Interviewer: A phenylalanine on one of the target's strands sits against the nanobody's CDR2 loop. The target is a Fusobacterium peptidase S24/S26A/S26B/S26C domain-containing protein, possibly just one domain, and both chains are numbered sequentially.

Target: MDYKKQNTKLRSNLYIKYKKIPLYKRISAGYGACIDEIEDFITVPSVKEFCGDIFAITVYGDSMEDNIPDGSVVFIRRADYVAENKIGAFLINGEIFLKRVSFKENGNLLLKSDNKCYKDIEIKESDDFKTVGIYIGIFEQIEK

Starting nanobody: EVQLVESGGGLVQAGGSLRLSCVASGIILSDYQMAWYRQPPGNERDWVATILKDSTFYADSVKGRFTVSRDNAKNTLYLQMNSLEPEDTATYYCWDKSNDIWGQGTLVTVSS

Predicted starting complex, target first:
Amino acid sequence: MDYKKQNTKLRSNLYIKYKKIPLYKRISAGYGACIDEIEDFITVPSVKEFCGDIFAITVYGDSMEDNIPDGSVVFIRRADYVAENKIGAFLINGEIFLKRVSFKENGNLLLKSDNKCYKDIEIKESDDFKTVGIYIGIFEQIEK
Amino acid sequence: EVQLVESGGGLVQAGGSLRLSCVASGIILSDYQMAWYRQPPGNERDWVATILKDSTFYADSVKGRFTVSRDNAKNTLYLQMNSLEPEDTATYYCWDKSNDIWGQGTLVTVSS
Repeated sequence: MDYKKQNTKLRSNLYIKYKKIPLYKRISAGYGACIDEIEDFITVPSVKEFCGDIFAITVYGDSMEDNIPDGSVVFIRRADYVAENKIGAFLINGEIFLKRVSFKENGNLLLKSDNKCYKDIEIKESDDFKTVGIYIGIFEQIEK
Repeated sequence: EVQLVESGGGLVQAGGSLRLSCVASGIILSDYQMAWYRQPPGNERDWVATILKDSTFYADSVKGRFTVSRDNAKNTLYLQMNSLEPEDTATYYCWDKSNDIWGQGTLVTVSS
């Protein structure tokens, strides 16, 4: 392995811009799906995958296992839309949920857990419901 | 009488834009779930986009190009279609879940 070749790759990586992503506690139910309590910040590369208004939250529970384990820190890009078969963050009656977007045969929206032990959710007309954003990935620390 | 009427379809060149309207009469549209579907020639009806309260959802094939919205004051559901492709050629239908009614459809033809 040529020393100059390896050094060039390393210096290219060292020029990567970084951004800080706020890590929030559980989101309070509120108008506009506001997150008002920052617990920490996570430094990530400022690359295309982290473009836009992004925040992080700790997942509690196993409803999205094995894709998103309990205790995981996940990144959410704020948005008011989520595509079919993608995981979104949703505020439902004052609580935030990670669910996969699906539709029943009759066209009704169905929010699915990746853990099949959990029941699917249909949003009722009486529910308080808002899209918070799109799940974009799990925070994973580099091992020493 | 209760009905949904779609309009705004027509012939457009690829890369172009159209805005479809779905106007309700005889009912007041709910703040609940409404959707756009499309039926390409010789094929079954496919889901395009849904609005549920203030949240929107899109089929992968239209994500980033189409936007669903509604104006309750005008009793109207909209579908803004940008960057149209020949594969978007279809009859477009609106659906209101609360009343379980469909419109008659409006034809969109995208020429290459």

What surrounds that residue?

Designer: It is Phe129, which forms a hydrophobic patch with Phe103, Leu109 and Ile123, bordered by acidic Glu125 and Asp127. All structures and effects here come from prediction and may not reflect real binding. Each step is compared with the parent, the best design so far.

Interviewer: Would Y58R be a step backward for this binder?

Designer: Yes, predicted binding worsens greatly. The binder's Tyr58 rests against the target's Tyr81 and shares a backbone hydrogen bond with Glu84. With arginine, no reliable pose emerges, perhaps because a flexible, charged chain replaces the ring poorly.

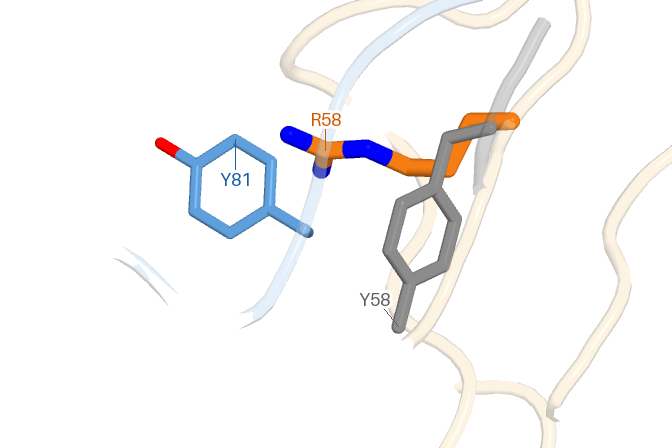
Y58R beside the target's Tyr81, with the old side chain gray, the new one orange and target residues blue. Dashes in these pictures mark polar contacts in a single prediction; the text counts only contacts that most of the models share.

Interviewer: Would you expect L52Y/K53G to destabilise the complex?

Designer: Yes, probably severely. In CDR2, Leu52 nestles against the target's Leu109, Ile123 and Phe129, while Lys53 hydrogen-bonds to the backbone of Glu125 and Asp127. The variant's placement is uncertain. Tyrosine may crowd the patch, and glycine has no side chain to offer.

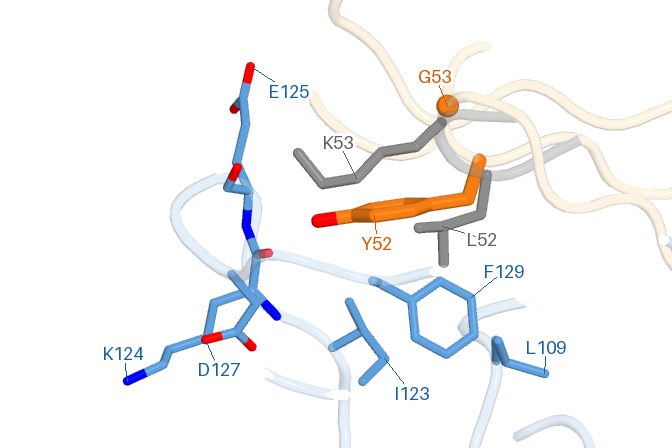
L52Y/K53G overlaid on the parent's pose, near the target's Leu109, Ile123, Glu125, Asp127 and Phe129.

Interviewer: Is D54T/F57V worth it?

Designer: Probably not; binding is predicted to fall steeply, with no dependable pose. The binder's Asp54 only grazes the target's Asp80, but Phe57 lies among hydrophobic residues including Phe103, Leu109 and Phe129. Valine may leave a gap, though the replacements aren't separated.

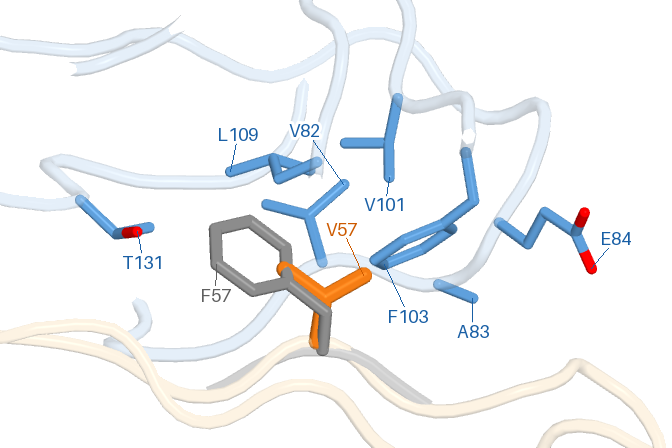
F57V overlaid on the parent's pose, near the target's Val82, Val101, Phe103 and Leu109.

Interviewer: Does M34T/T56P lose or gain affinity?

Designer: It gains a great deal of predicted affinity and becomes the parent. Position 34 in CDR1 makes no lasting target contact either way. Thr56 hydrogen-bonds to the backbone of the target's Asp80 and Val82, whereas Pro56 simply leans on Asp80. Elsewhere, the binder's Tyr37 gains a hydrogen bond to the target's Asn106 backbone, and Lys53 settles against Glu125. Proline may stiffen CDR2 usefully, but neither replacement can be credited alone.

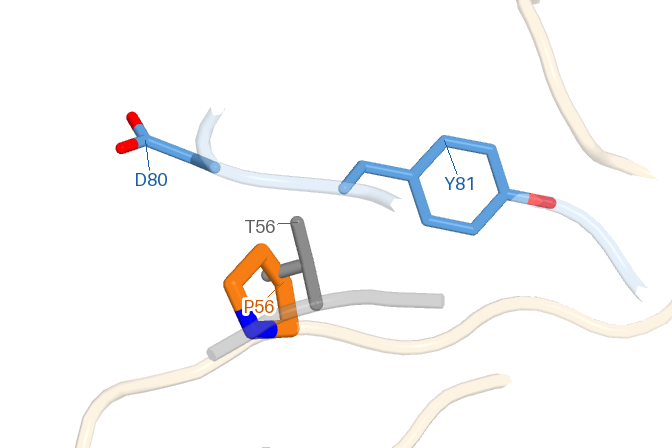
T56P beside the target's Asp80 and Tyr81.

Interviewer: What would you expect from Y32F/S98D?

Designer: Weaker binding, likely. In CDR1, Tyr32 lies along the target's Lys124 and Glu125 and hydrogen-bonds to the Ile123 backbone. Phenylalanine keeps the packing but loses that bond. In CDR3, Ser98 hydrogen-bonds to Glu125, where aspartate instead puts two negative charges close together. Either could hurt.

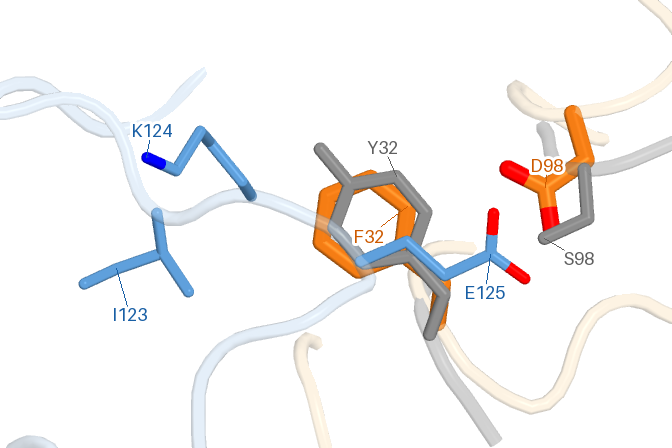
Y32F/S98D near the target's Ile123, Lys124 and Glu125.

Interviewer: Would Y32R/F57Y set the binder back?

Designer: Yes, a long way in the prediction, which finds no convincing pose. Arginine removes the ring lying on the target's Lys124 and Glu125, while Tyr57 would bring a hydroxyl into hydrophobic surroundings.

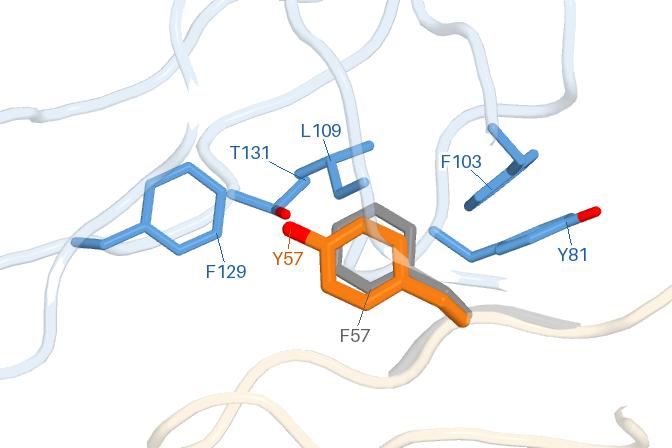
F57Y overlaid on the parent's pose, near the target's Phe103, Leu109 and Phe129.

Interviewer: Would Y32K destabilise the complex?

Designer: Yes, the modelled complex is much less stable. Lys32 forms a salt bridge with the target's Glu125, but tyrosine's packing and hydrogen bond disappear. The binder's Leu52 also loses Leu109, and Lys53 stops resting on Glu125. Pairing charges apparently cannot make up for the lost fit.

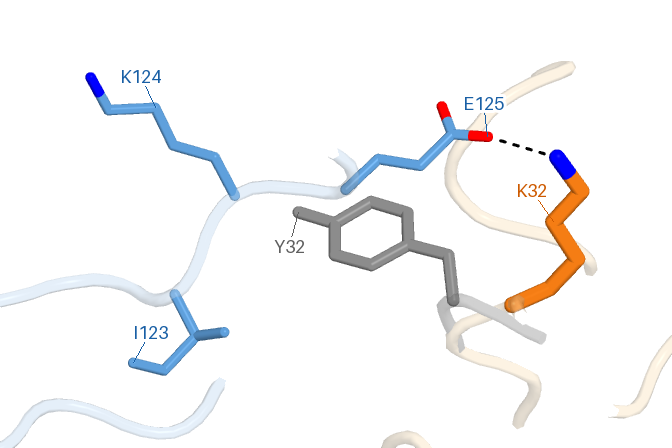
Y32K near the target's Ile123, Lys124 and Glu125.

Interviewer: And L52I/K53L, worth trying?

Designer: Probably not; a large drop in binding is predicted, and the pose is unresolved. Isoleucine branches closer to the backbone, which may spoil the fit against the target's Leu109. Leucine at 53 cannot make lysine's side-chain hydrogen bonds.

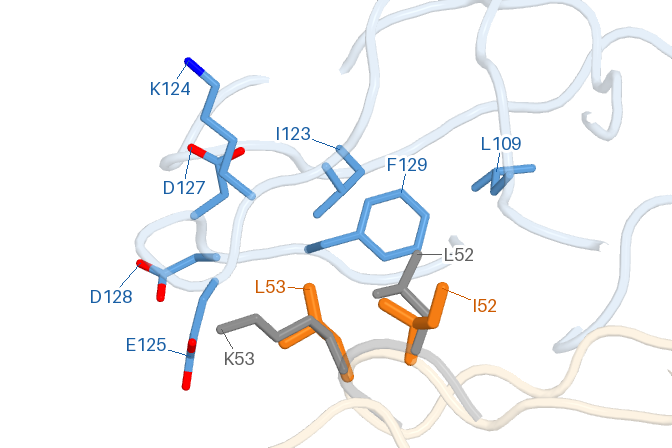
L52I/K53L overlaid on the parent's pose, near the target's Leu109, Ile123, Glu125, Asp127 and Phe129.

Interviewer: Does F57W gain or lose affinity against the parent?

Designer: It loses heavily in predicted affinity. Phe57 fits against the target's Phe103, Leu109 and Phe129, while the tryptophan variant cannot be placed reliably. The larger ring may not fit.

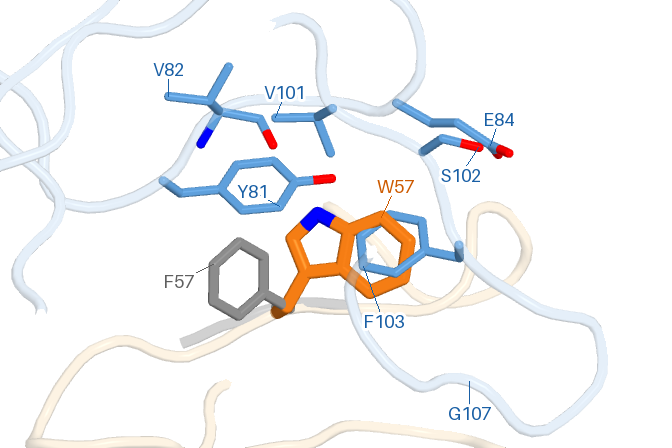
F57W overlaid on the parent's pose, near the target's Val82, Val101 and Phe103.

Interviewer: What would you expect with F57L?

Designer: Much weaker binding, likely, again without a trustworthy pose. Leucine is hydrophobic but smaller and not flat. Taken with tryptophan, this suggests the patch needs phenylalanine's particular size and shape.

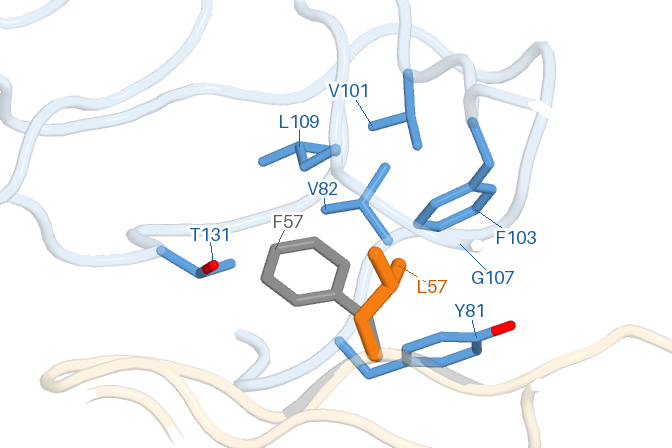
F57L overlaid on the parent's pose, near the target's Val101, Phe103 and Leu109.

Interviewer: Would L52P/S98A be a step backward?

Designer: Yes, predicted binding deteriorates sharply, and no clear pose remains. Proline could distort CDR2 and withdraw leucine's reach into the patch. Alanine lacks the hydroxyl that Ser98 offers the target's Glu125.

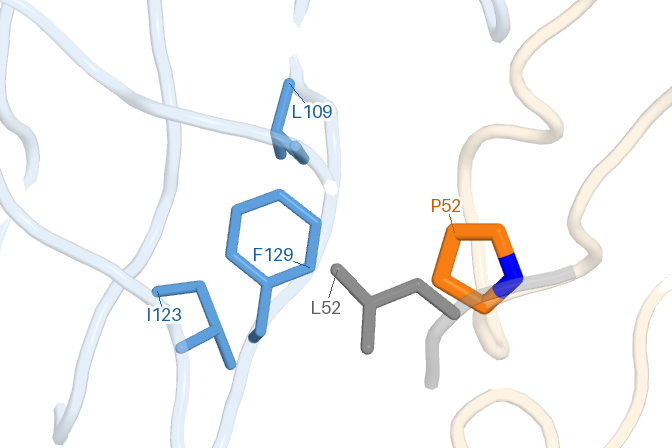
L52P overlaid on the parent's pose, near the target's Leu109, Ile123 and Phe129.

Interviewer: Would you expect Y32W/P56D to destabilise the complex?

Designer: Yes, probably greatly. Trp32 still covers the target's Lys124 and Glu125 but loses the bond to Ile123. Asp56 trades proline's packing for a backbone hydrogen bond with the target's Asp80. The binder's Lys63 gains contact with Ala83, while Tyr37 loses its bond to Asn106. Which replacement costs more is unclear.

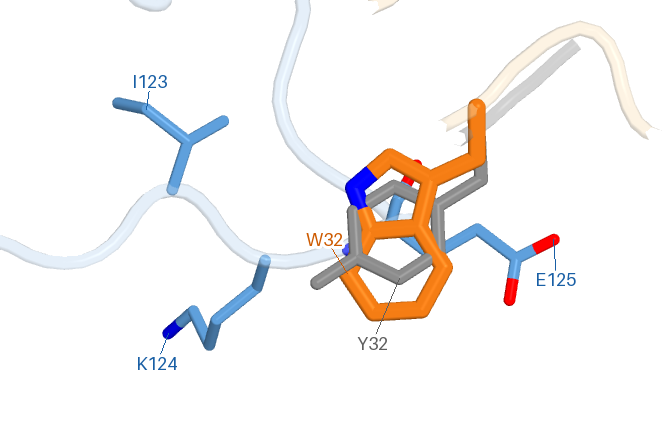
Y32W near the target's Ile123, Lys124 and Glu125.

Interviewer: Is Y32N worthwhile?

Designer: Probably not; computed binding falls a long way, and the binder's position becomes uncertain. Asparagine can hydrogen-bond, but may be too short to reach the target's Ile123 backbone as tyrosine does.

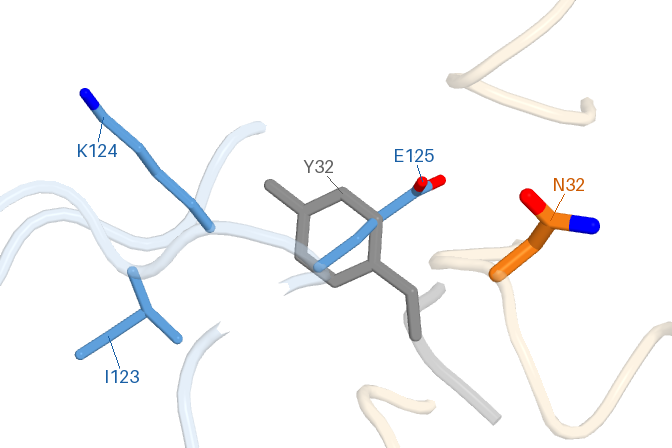
Y32N near the target's Ile123, Lys124 and Glu125.

Interviewer: Does K53E/P56R lose or gain affinity?

Designer: It loses much of its predicted affinity, with no settled pose. Glu53 would put a negative charge beside the target's Glu125 and Asp127, and Arg56 gives up the rigid ring resting on Asp80. Both are plausible causes.

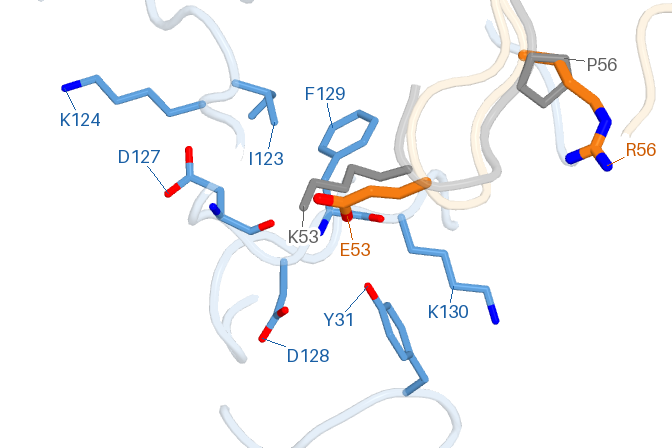
K53E/P56R overlaid on the parent's pose, with the target's Lys124, Asp127, Asp128 and Phe129.

Interviewer: What would you expect from Y32S?

Designer: Far weaker binding, likely, and no credible pose. Serine keeps a hydroxyl but lacks the ring that holds it out and covers the target's Lys124 and Glu125. The position seems to need both features.

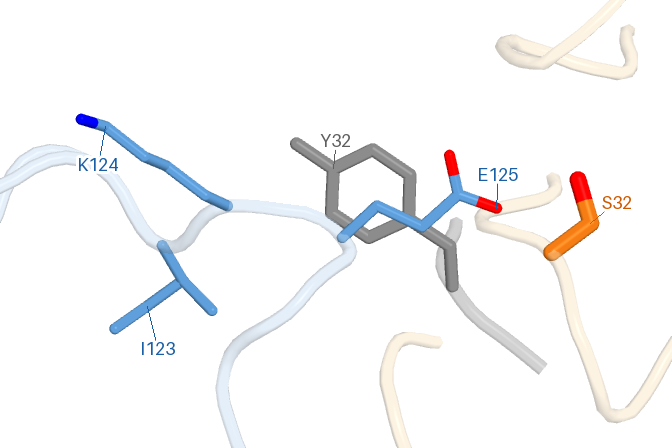
Y32S overlaid on the parent's pose, near the target's Ile123, Lys124 and Glu125.

Interviewer: Would D54G be a step backward?

Designer: No, a step forward in predicted binding, and it becomes the parent. Neither Asp54 nor Gly54 touches the target consistently, so contacts don't explain it. Glycine might ease the CDR2 turn, or shedding a negative charge might suit this acidic surface.

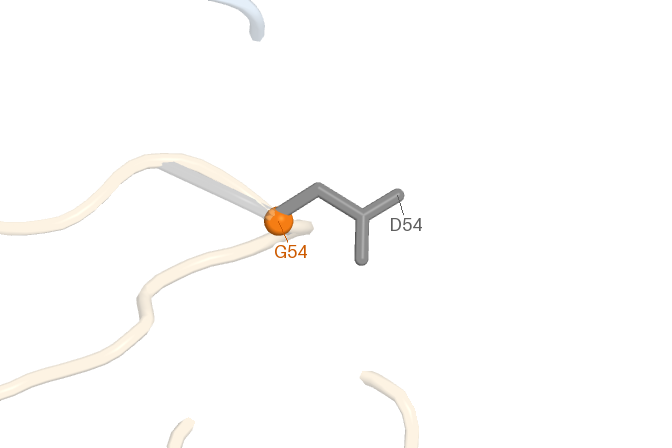
D54G, with no target residue close enough to be drawn.

Interviewer: Would K97R destabilise the complex?

Designer: No, the complex is likely stabilised, so this replacement is kept. In CDR3, Lys97 only brushes the target's Asn108, and arginine brushes Ile123 as well. Such light contacts explain little.

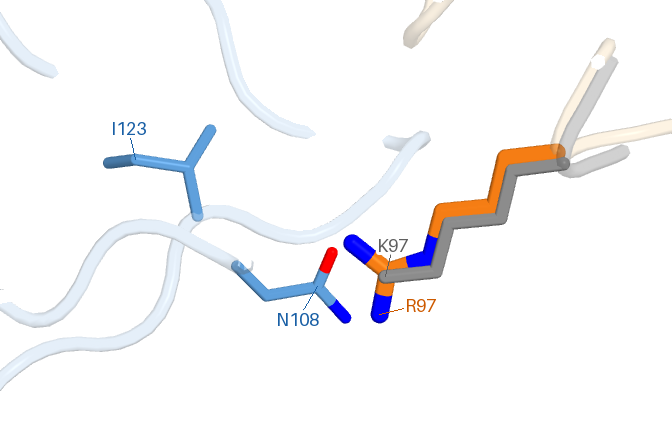
K97R near the target's Asn108 and Ile123.

Interviewer: Which design comes out best overall?

Designer: The one carrying M34T/D54G/T56P/K97R. It has a confidently modelled interface and is predicted to bind far better than the start.

Final nanobody: EVQLVESGGGLVQAGGSLRLSCVASGIILSDYQTAWYRQPPGNERDWVATILKGSPFYADSVKGRFTVSRDNAKNTLYLQMNSLEPEDTATYYCWDRSNDIWGQGTLVTVSS

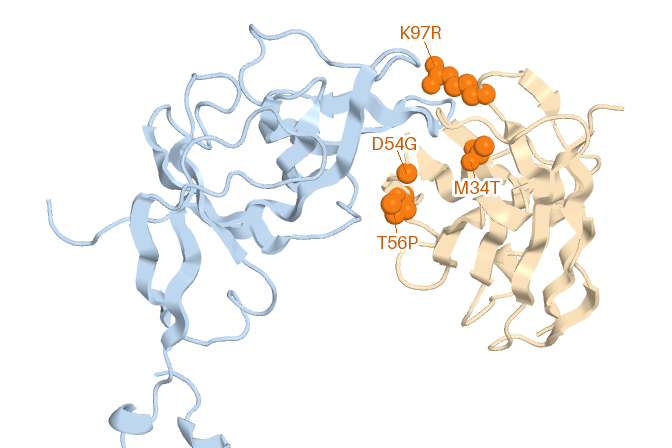
The final complex, with the target pale blue, the binder pale orange and side chains that differ from the start as orange spheres.

Interviewer: So what does this target want from a binder?

Designer: The predictions favor closely fitted hydrophobic side chains on its central patch: Phe57 especially, and apparently Leu52, though that only changes alongside other positions. Around them, they favor Tyr32's ring and hydroxyl along the target's Ile123 to Glu125, and Tyr58 against Tyr81. The best design also keeps Lys53 at the acidic edge, Ser55 hydrogen-bonded to Thr131 and Ser98 to Glu125.

The predicted gains come from the margins: Pro56 together with Thr34, then Gly54 and Arg97. The predictions argue against resizing Phe57, trading either tyrosine for a charged side chain and, more tentatively, placing acidic residues beside the target's Glu125 and Asp127.